The binder covers a patch of Yarrowia profilin where a helix lies beside a beta strand, with loops at the rim. It is a nanobody, and it meets this surface with its CDR2 and CDR3 loops. All structures and binding effects described here are computed, and none has been measured.

The target sequence: MSEIAKALDAMLQDSGELSGAIAMRPDYLCIGARGCAVPKDASHFAEAEKLFDADGCVSIDFKDYLVTLQKGQGVIIGVYRPK

The starting nanobody: QVQLVESGGGLVQAGDSLRLSCAASGRTSRVKTMAWFRQAPGKEREFVAAILLKTGTTYYADSVRGRFTISKDNAKNTVNLRMNSLKSEDTAIYYCAAKWAVILEENTFSTDGAYWGQGTQVTVSS

A model of the two together, with the target as the first chain:
């Protein structure tokens, strides 16, 4: 929990291009959200499960943002960039 | 880069059907979503329909739901729009669009980062 929160905070601090970040379990339960990301977004991203490419990545037109999801080791990370 | 060429527009009477096609060429392997937009004179370009190429999932604007059908032909890298029960308010230039991002809801296809065709005119007389 706190390791995920620290990672999301660091991502936003390290990049001026990101407006938000979200971390989710493989079942799309939100375990952290920062910036413009809200936990409820995770239920929308569950609909993208069949759309990931071979590198475990998908980009989504989502509200006012381009959201890129990346599957990792036991976690799915989403980053939000303004359109 | 992706090139899109629309075809199939024309002049028809209200109640008629028409089929538009959009052929995609170039670096199409990264294209995830294809869509149709339309623009009537004096109005902004508006979303009509979209299809996710991987799953075949389709999305429609409320104004065309039940009358228009978007479909894909993977063998020819084409997307079609079958337009039934045409009305005069369907008169517009119809544009094909493609992009690398997916959508999860109708009417969320952003124009930023999209590739566009030249458009094909559809005119529906009463």
């Amino acid at each position: 929990m706190s390791e995920i929160a620290k990672a999301l905070d660091a991502m936003l601090q390290d990049s001026g291009e990101l407006s938000g970040a979200i971390a989710m379990r493989p079942d799309y339960l939100c375990i952290g959200a920062r910036g413009c990301a809200v936990p409820k977004d995770a239920s929308h991203f569950a609909e993208a499960e069949k759309l990931f490419d071979a590198d475990g990545c998908v980009s989504i037109d989502f509200k006012d943002y381009l959201v890129t999801l990346q599957k990792g080791q036991g976690v799915i990370i989403g980053v939000y960039r303004p359109k | 880069q992706v090139q899109l060429v629309e075809s199939g527009g024309g002049l028809v009477q209200a109640g008629d059907s028409l089929r538009l096609s959009c052929a995609a060429s170039g670096r199409t392997s990264r294209v995830k979503t294809m869509a149709w937009f339309r623009q009537a004179p004096g109005k902004e370009r508006e979303f009509v329909a979209a299809i996710l190429l991987k799953t075949g999932t389709t999305y429609y604007a409320d104004s065309v739901r039940g009358r228009f059908t978007i479909s894909k032909d993977n063998a020819k890298n084409t997307v079609n729009l079958r337009m039934n029960s045409l009305k005069s308010e369907d008169t517009a230039i119809y544009y094909c669009a493609a992009k690398w991002a997916v959508i999860l809801e109708e009417n969320t296809f952003s124009t930023d980062g999209a590739y566009w065709g030249q458009g094909t005119q559809v005119t529906v007389s009463s």

Residues are numbered sequentially along each chain, without an antibody numbering scheme. Each round mutates the parent sequence, meaning the best design up to that point, and every mutation is in the binder.

Would T108D, at a CDR3 threonine that only grazes target D61 and K83, be a step backward? No, it is a predicted step forward, and it joins the parent sequence. The aspartate rests against target D61 and F62, hydrogen-bonds to the backbone of target K63, and bonds to target K83 through its own backbone. These links probably secure a loosely attached part of the loop.

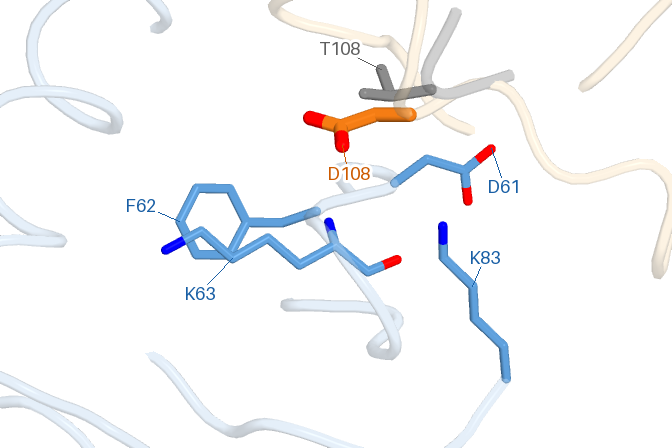
T108D near target D61, F62, K63 and K83, with the old side chain gray, the new one orange and target residues blue. These views use one predicted model apiece and draw its polar contacts as dashes; only those that persist from model to model count as bonds in the text.

What do L52K, L104S and D112R together do to affinity? Binder L52 lies against target L51, binder L104 sits among target F45, E47, A48 and I60, and binder D112 brushes target K83. Predicted affinity falls sharply, and the parent sequence stays. No reliable binding arrangement emerges. Replacing two leucines with polar residues plausibly removes hydrophobic packing, though the blame cannot be divided among the three mutations.

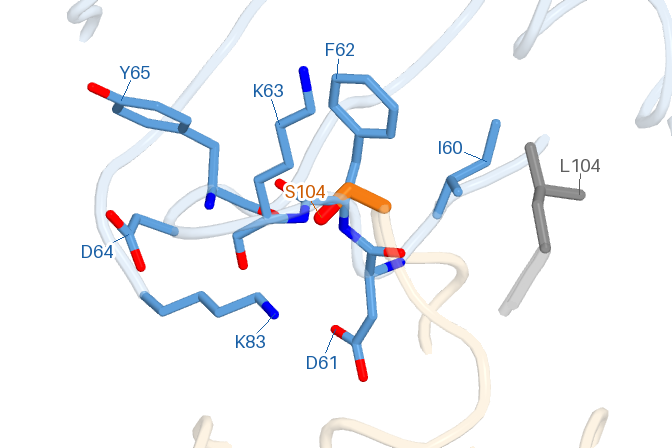
L104S, with target I60, D61, F62, K63 and K83.

How is binding affected by L52V alone, at the CDR2 leucine that meets target L51? Very negatively, in the prediction, so it is discarded. Valine hardly reaches target L51. Binder K54 loses a hydrogen bond to the backbone of target K50, and binder D108 loses its bonds to target K63 and K83. Binder K99 gains packing with target D61 but comes near the like charge of target K83. A shorter side chain here seems to unsettle both loops.

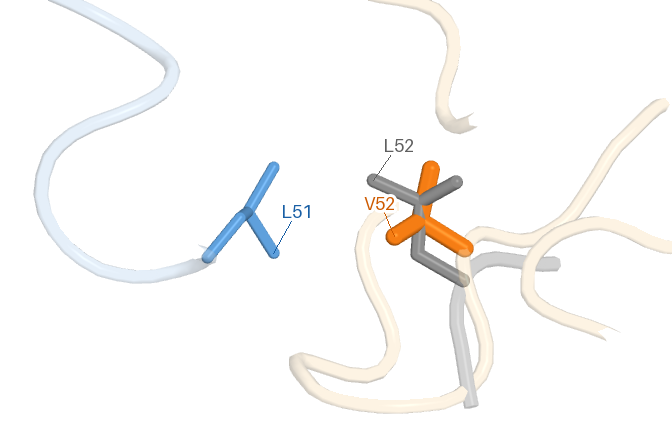
L52V beside target L51.

Is the pair A101S and D112S deleterious to binding? The alanine contacts target S59 and I60, while the aspartate skims target K83. No, it is computed to be advantageous, and both mutations are carried forward. Binder S101 lies against target S59 and hydrogen-bonds to target D61, and binder S112 settles against target K83. A small hydroxyl side chain may suit the polar groups along the strand, but this round cannot separate the two serines.

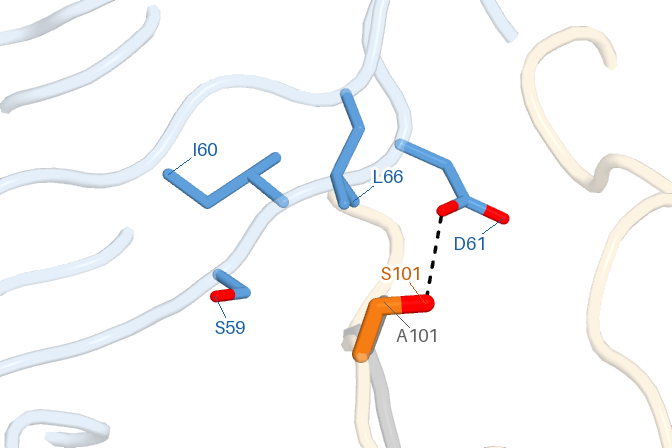
A101S with target S59, I60, D61 and L66.

Would K54R set the binder back, given that this CDR2 lysine leans on target L51 and hydrogen-bonds to the backbone of target F52? Yes, modelled binding worsens, and lysine stays. Arginine preserves the hydrogen bond but gives up the contact with target L51. Since both are positively charged, the fit of lysine's hydrocarbon stem is the likely difference.

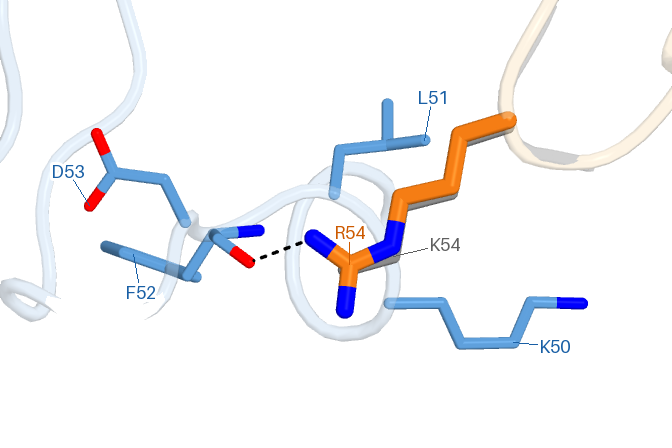
K54R with target K50, L51, F52 and D53.

How does affinity respond to S101M, E105L and S112G in CDR3? Binder S101 engages target S59 and D61, binder E105 touches target H44, and binder S112 meets target K83. Computed affinity drops steeply, and the set is rejected. The binder can no longer be placed with confidence. Methionine adds bulk and cannot supply serine's hydroxyl, which may matter, but either of the other mutations could contribute.

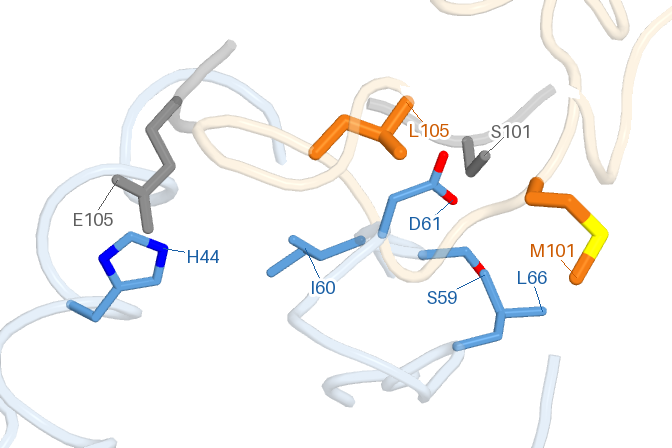
S101M and E105L with target H44, S59, I60 and D61.

What happens to binding when L52F puts an aromatic ring in place of the leucine against target L51? It is predicted to suffer greatly, and leucine is retained. There is no dependable structure from which to read contacts. Together with the valine result, this suggests that the position needs leucine's size and shape as well as its hydrophobicity.

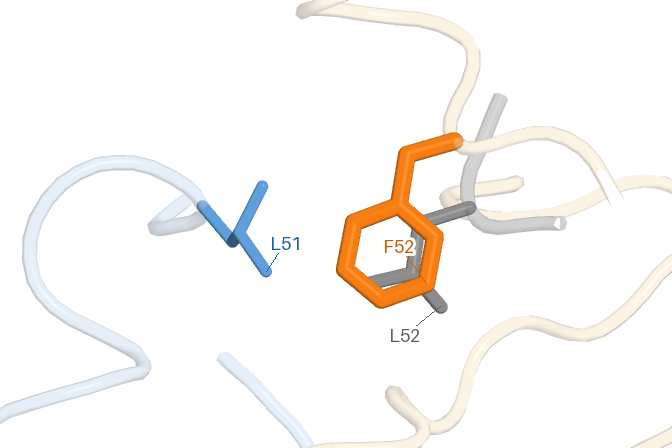
L52F beside target L51.

Are S101G and D108P harmful together? The serine contacts target S59 and D61, and the aspartate engages target D61, F62, K63 and K83. Yes, severely so in the model, and neither is kept. Glycine only skims the strand, proline holds no lasting contact, and the binder shifts. Binder K54 and T55 lose their packing with target L51, as does binder I103 with target D61. Both mutations remove hydrogen-bonding groups and alter backbone flexibility, which could reshape CDR3.

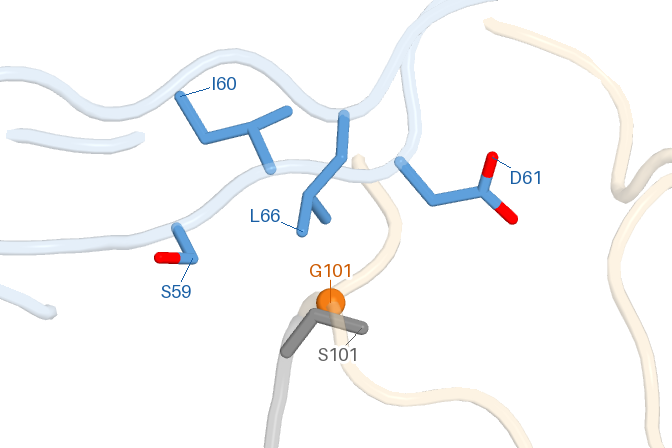
S101G with target S59, I60, D61 and L66.

Would K99E, D108A and S112Y be a step backward? Binder K99 forms a salt bridge with target D61, binder D108 bonds to target K63 and K83, and binder S112 also touches target K83. Yes, predicted binding is far worse, and the parent sequence stands. No convincing complex is found. Glutamate might repel target D61, alanine lacks a polar side chain, and tyrosine might crowd the rim, but none of these effects is isolated.

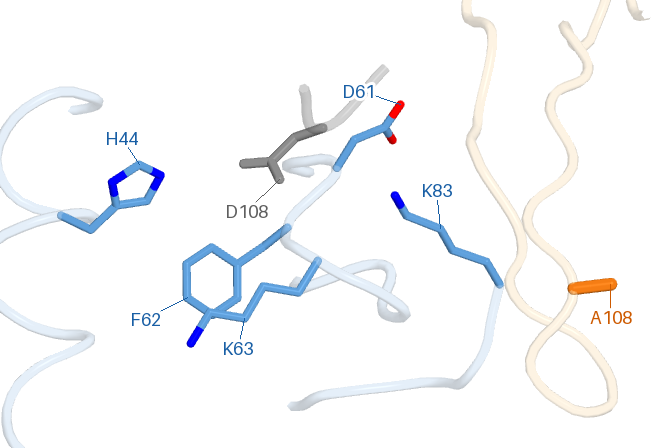
D108A with target D61, F62, K63 and K83.

What is the effect on affinity of S101R and D108Y, which replace the serine bonded to target D61 and the aspartate bonded to target K63 and K83? Affinity is expected to decrease greatly, so both are dropped. The binder's placement becomes uncertain. Arginine near an acidic target residue may look attractive, but two large side chains probably cannot fit where the compact ones sit.

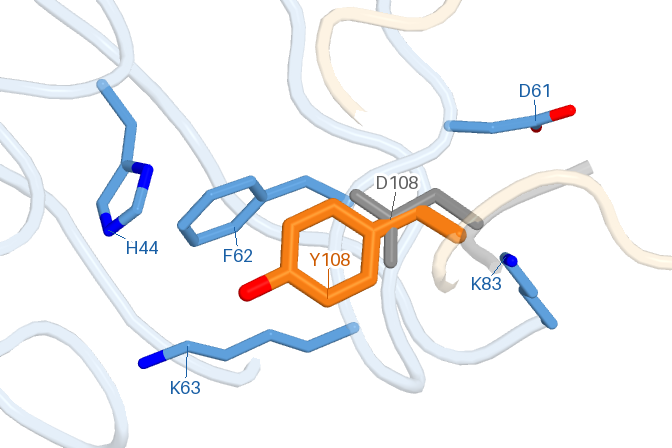
D108Y with target H44, D61, F62, K63 and K83.

How is binding affected by S112D, which returns the serine against target K83 to the original aspartate? It isn't, really, according to the prediction, and the parent sequence keeps serine. Aspartate makes only glancing contact with that lysine despite their opposite charges. This reversal suggests that A101S supplies most of the gain from the earlier pair of serines.

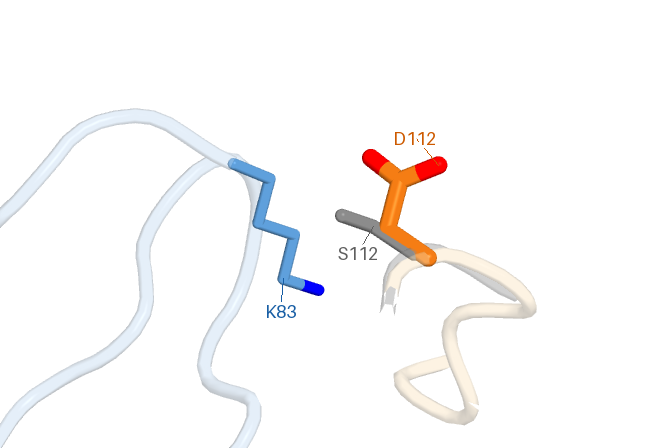
S112D beside target K83.

Is D108V with S112D deleterious? Binder D108 contacts target D61, F62, K63 and K83, and binder S112 rests on the last of these. Yes, computed binding weakens, and the pair is set aside. Valine merely brushes target D61, K63 and K83, and the new aspartate grazes target K83. Because S112D alone is about neutral, the lost packing and hydrogen bonds at binder position 108 are the likely cause.

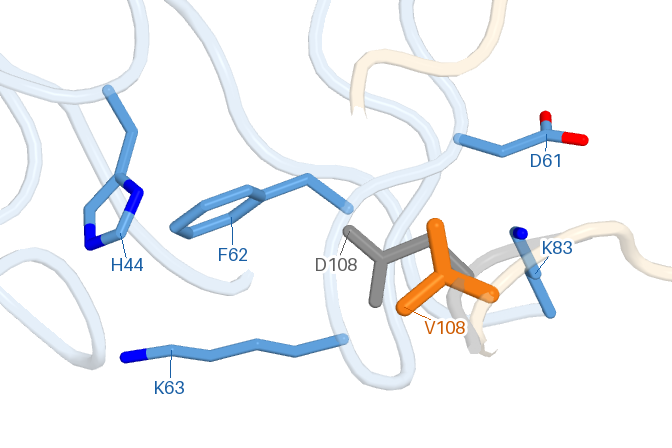
D108V with target D61, F62, K63 and K83.

Would the binder lose ground with T55S, at the CDR2 threonine resting on target L51? Yes, binding is predicted to worsen, and the mutation is not adopted. Serine has only faint contact with target K50 and L51. It keeps threonine's hydroxyl but lacks its methyl group, which points to nonpolar contact as the useful feature here.

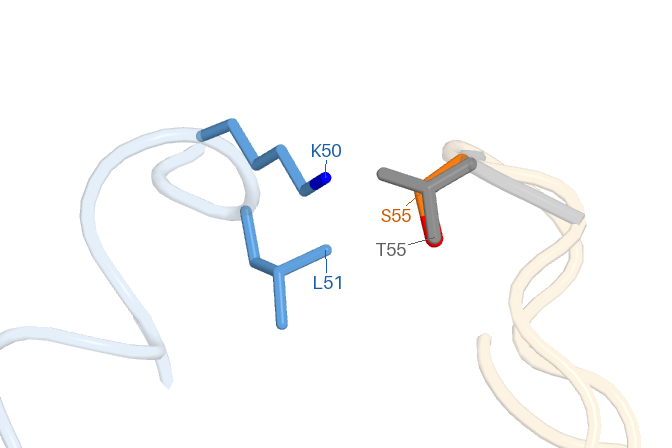
T55S with target K50 and L51.

What do L104F and S112D do to affinity? In the parent sequence, binder L104 nestles among target H44, E47, A48 and I60, and binder S112 meets target K83. Modelled affinity decreases by a wide margin, so neither is taken up. Phenylalanine contacts target F45, E47, A48 and I60, but binder D112 has no stable partner and binder D108 loses its bond to the backbone of target K63. With S112D nearly neutral alone, the larger ring is the main suspect, perhaps because it displaces the loop.

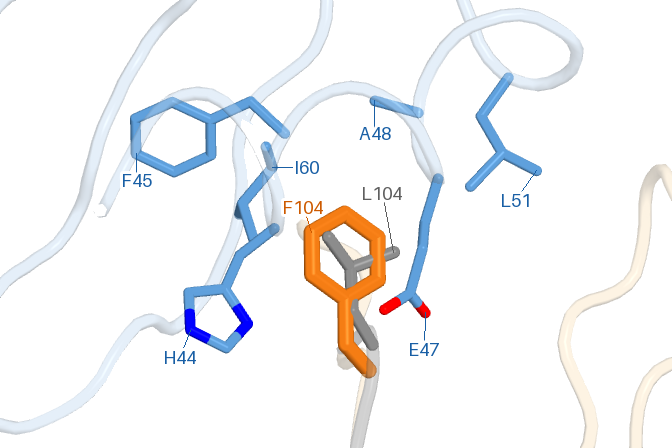
L104F with target H44, F45, E47, A48 and I60.

How does binding fare with T55V, W100N and F109I? The threonine sits on target L51, the tryptophan has no consistent target contact, and the phenylalanine grazes target D61. It is predicted to improve, and all three enter the parent sequence. Valine keeps the contact with target L51, while asparagine and isoleucine lightly touch target S59 and D61, respectively. Binder S110 loses its backbone hydrogen bond to target D61. Valine may suit its nonpolar neighbour, but the contacts do not explain the gain, and no single mutation can claim it.

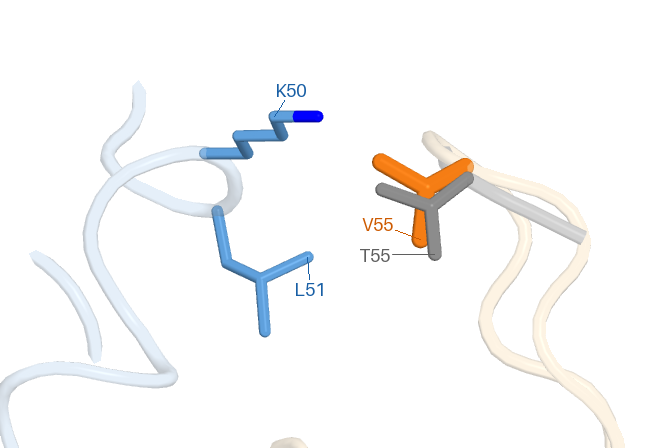
T55V with target K50 and L51.

Is V102L detrimental? This CDR3 valine fits against target L51, V58 and I60, while its backbone hydrogen-bonds to the backbone of target S59 and D61. Yes, the predicted damage is large, and valine remains. The variant yields no trustworthy bound structure. Leucine is longer and less inclined to form a strand, so it may overfill the space and disturb the backbone pairing.

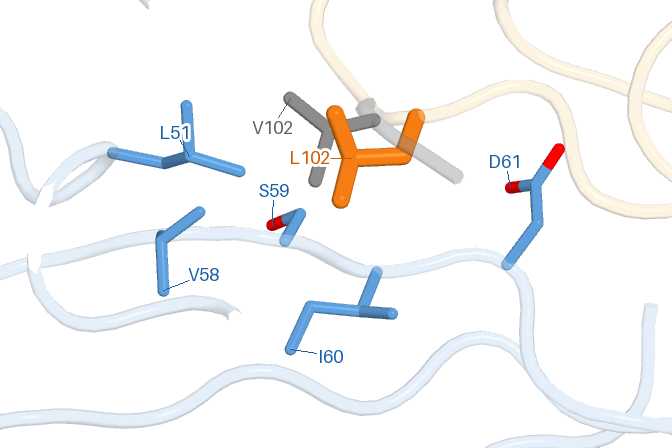
V102L with target L51, V58, S59, I60 and D61.

Would V55L and L104V be a step backward? Binder V55 touches target L51, and binder L104 reaches target H44, E47, A48 and I60. Yes, computed binding worsens, and the parent sequence is unchanged. Binder L55 contacts both K50 and L51 of the target, but binder V104 retains only target E47 and A48, and binder D108 stops packing against target D61. The shorter reach at position 104 is a plausible cause, although V55L is not tested alone.

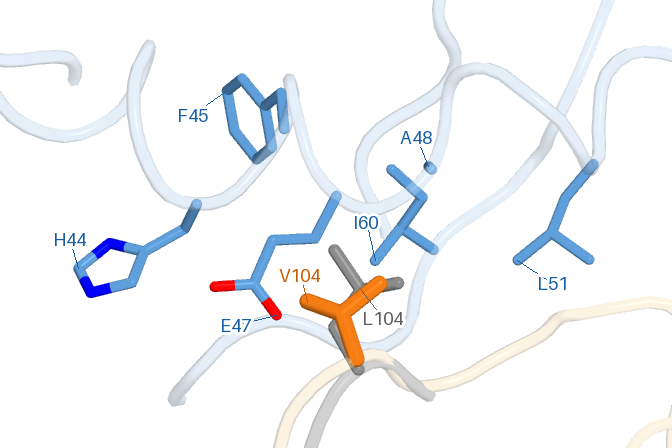
L104V with target H44, E47, A48 and I60.

The best design overall carries T55V, W100N, A101S, T108D, F109I and D112S. It is predicted to bind far better than the starting nanobody, with a confidently modelled interface.

Its sequence: QVQLVESGGGLVQAGDSLRLSCAASGRTSRVKTMAWFRQAPGKEREFVAAILLKVGTTYYADSVRGRFTISKDNAKNTVNLRMNSLKSEDTAIYYCAAKNSVILEENDISTSGAYWGQGTQVTVSS

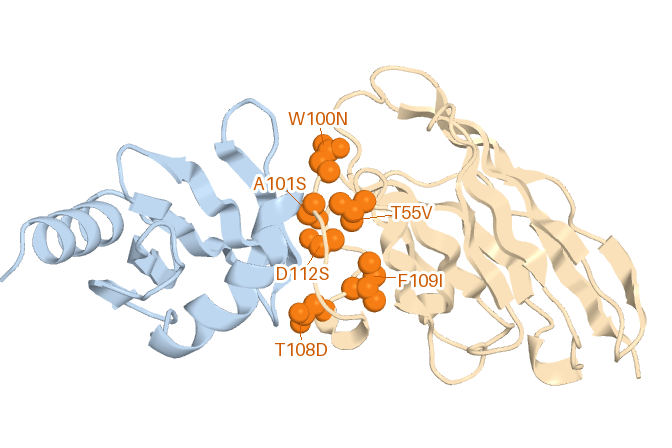
The whole final complex, with the target pale blue, the binder pale orange and side chains that differ from the start shown as orange spheres.

Against this profilin, the predictions favor a closely fitted hydrophobic centre. Binder V102 pairs with the target strand, and binder L104 spans from the helix to target I60. Around target L51, the preferred CDR2 residues are leucine at 52, lysine at 54, and a branched side chain such as valine or threonine at 55.

Beside that centre, they favor compact polar residues: serine at binder position 101 to bond with target D61, and aspartate at 108 to link with target K63 and K83. Binder K99 supplies a salt bridge to target D61, while position 112 accepts serine or aspartate. The predictions argue against resizing binder L52 or L104, lengthening V102, swapping K54 for arginine or trimming position 55 to serine. They also disfavor giving up the hydrogen bonds at binder positions 101 and 108, although that evidence comes largely from combined mutations.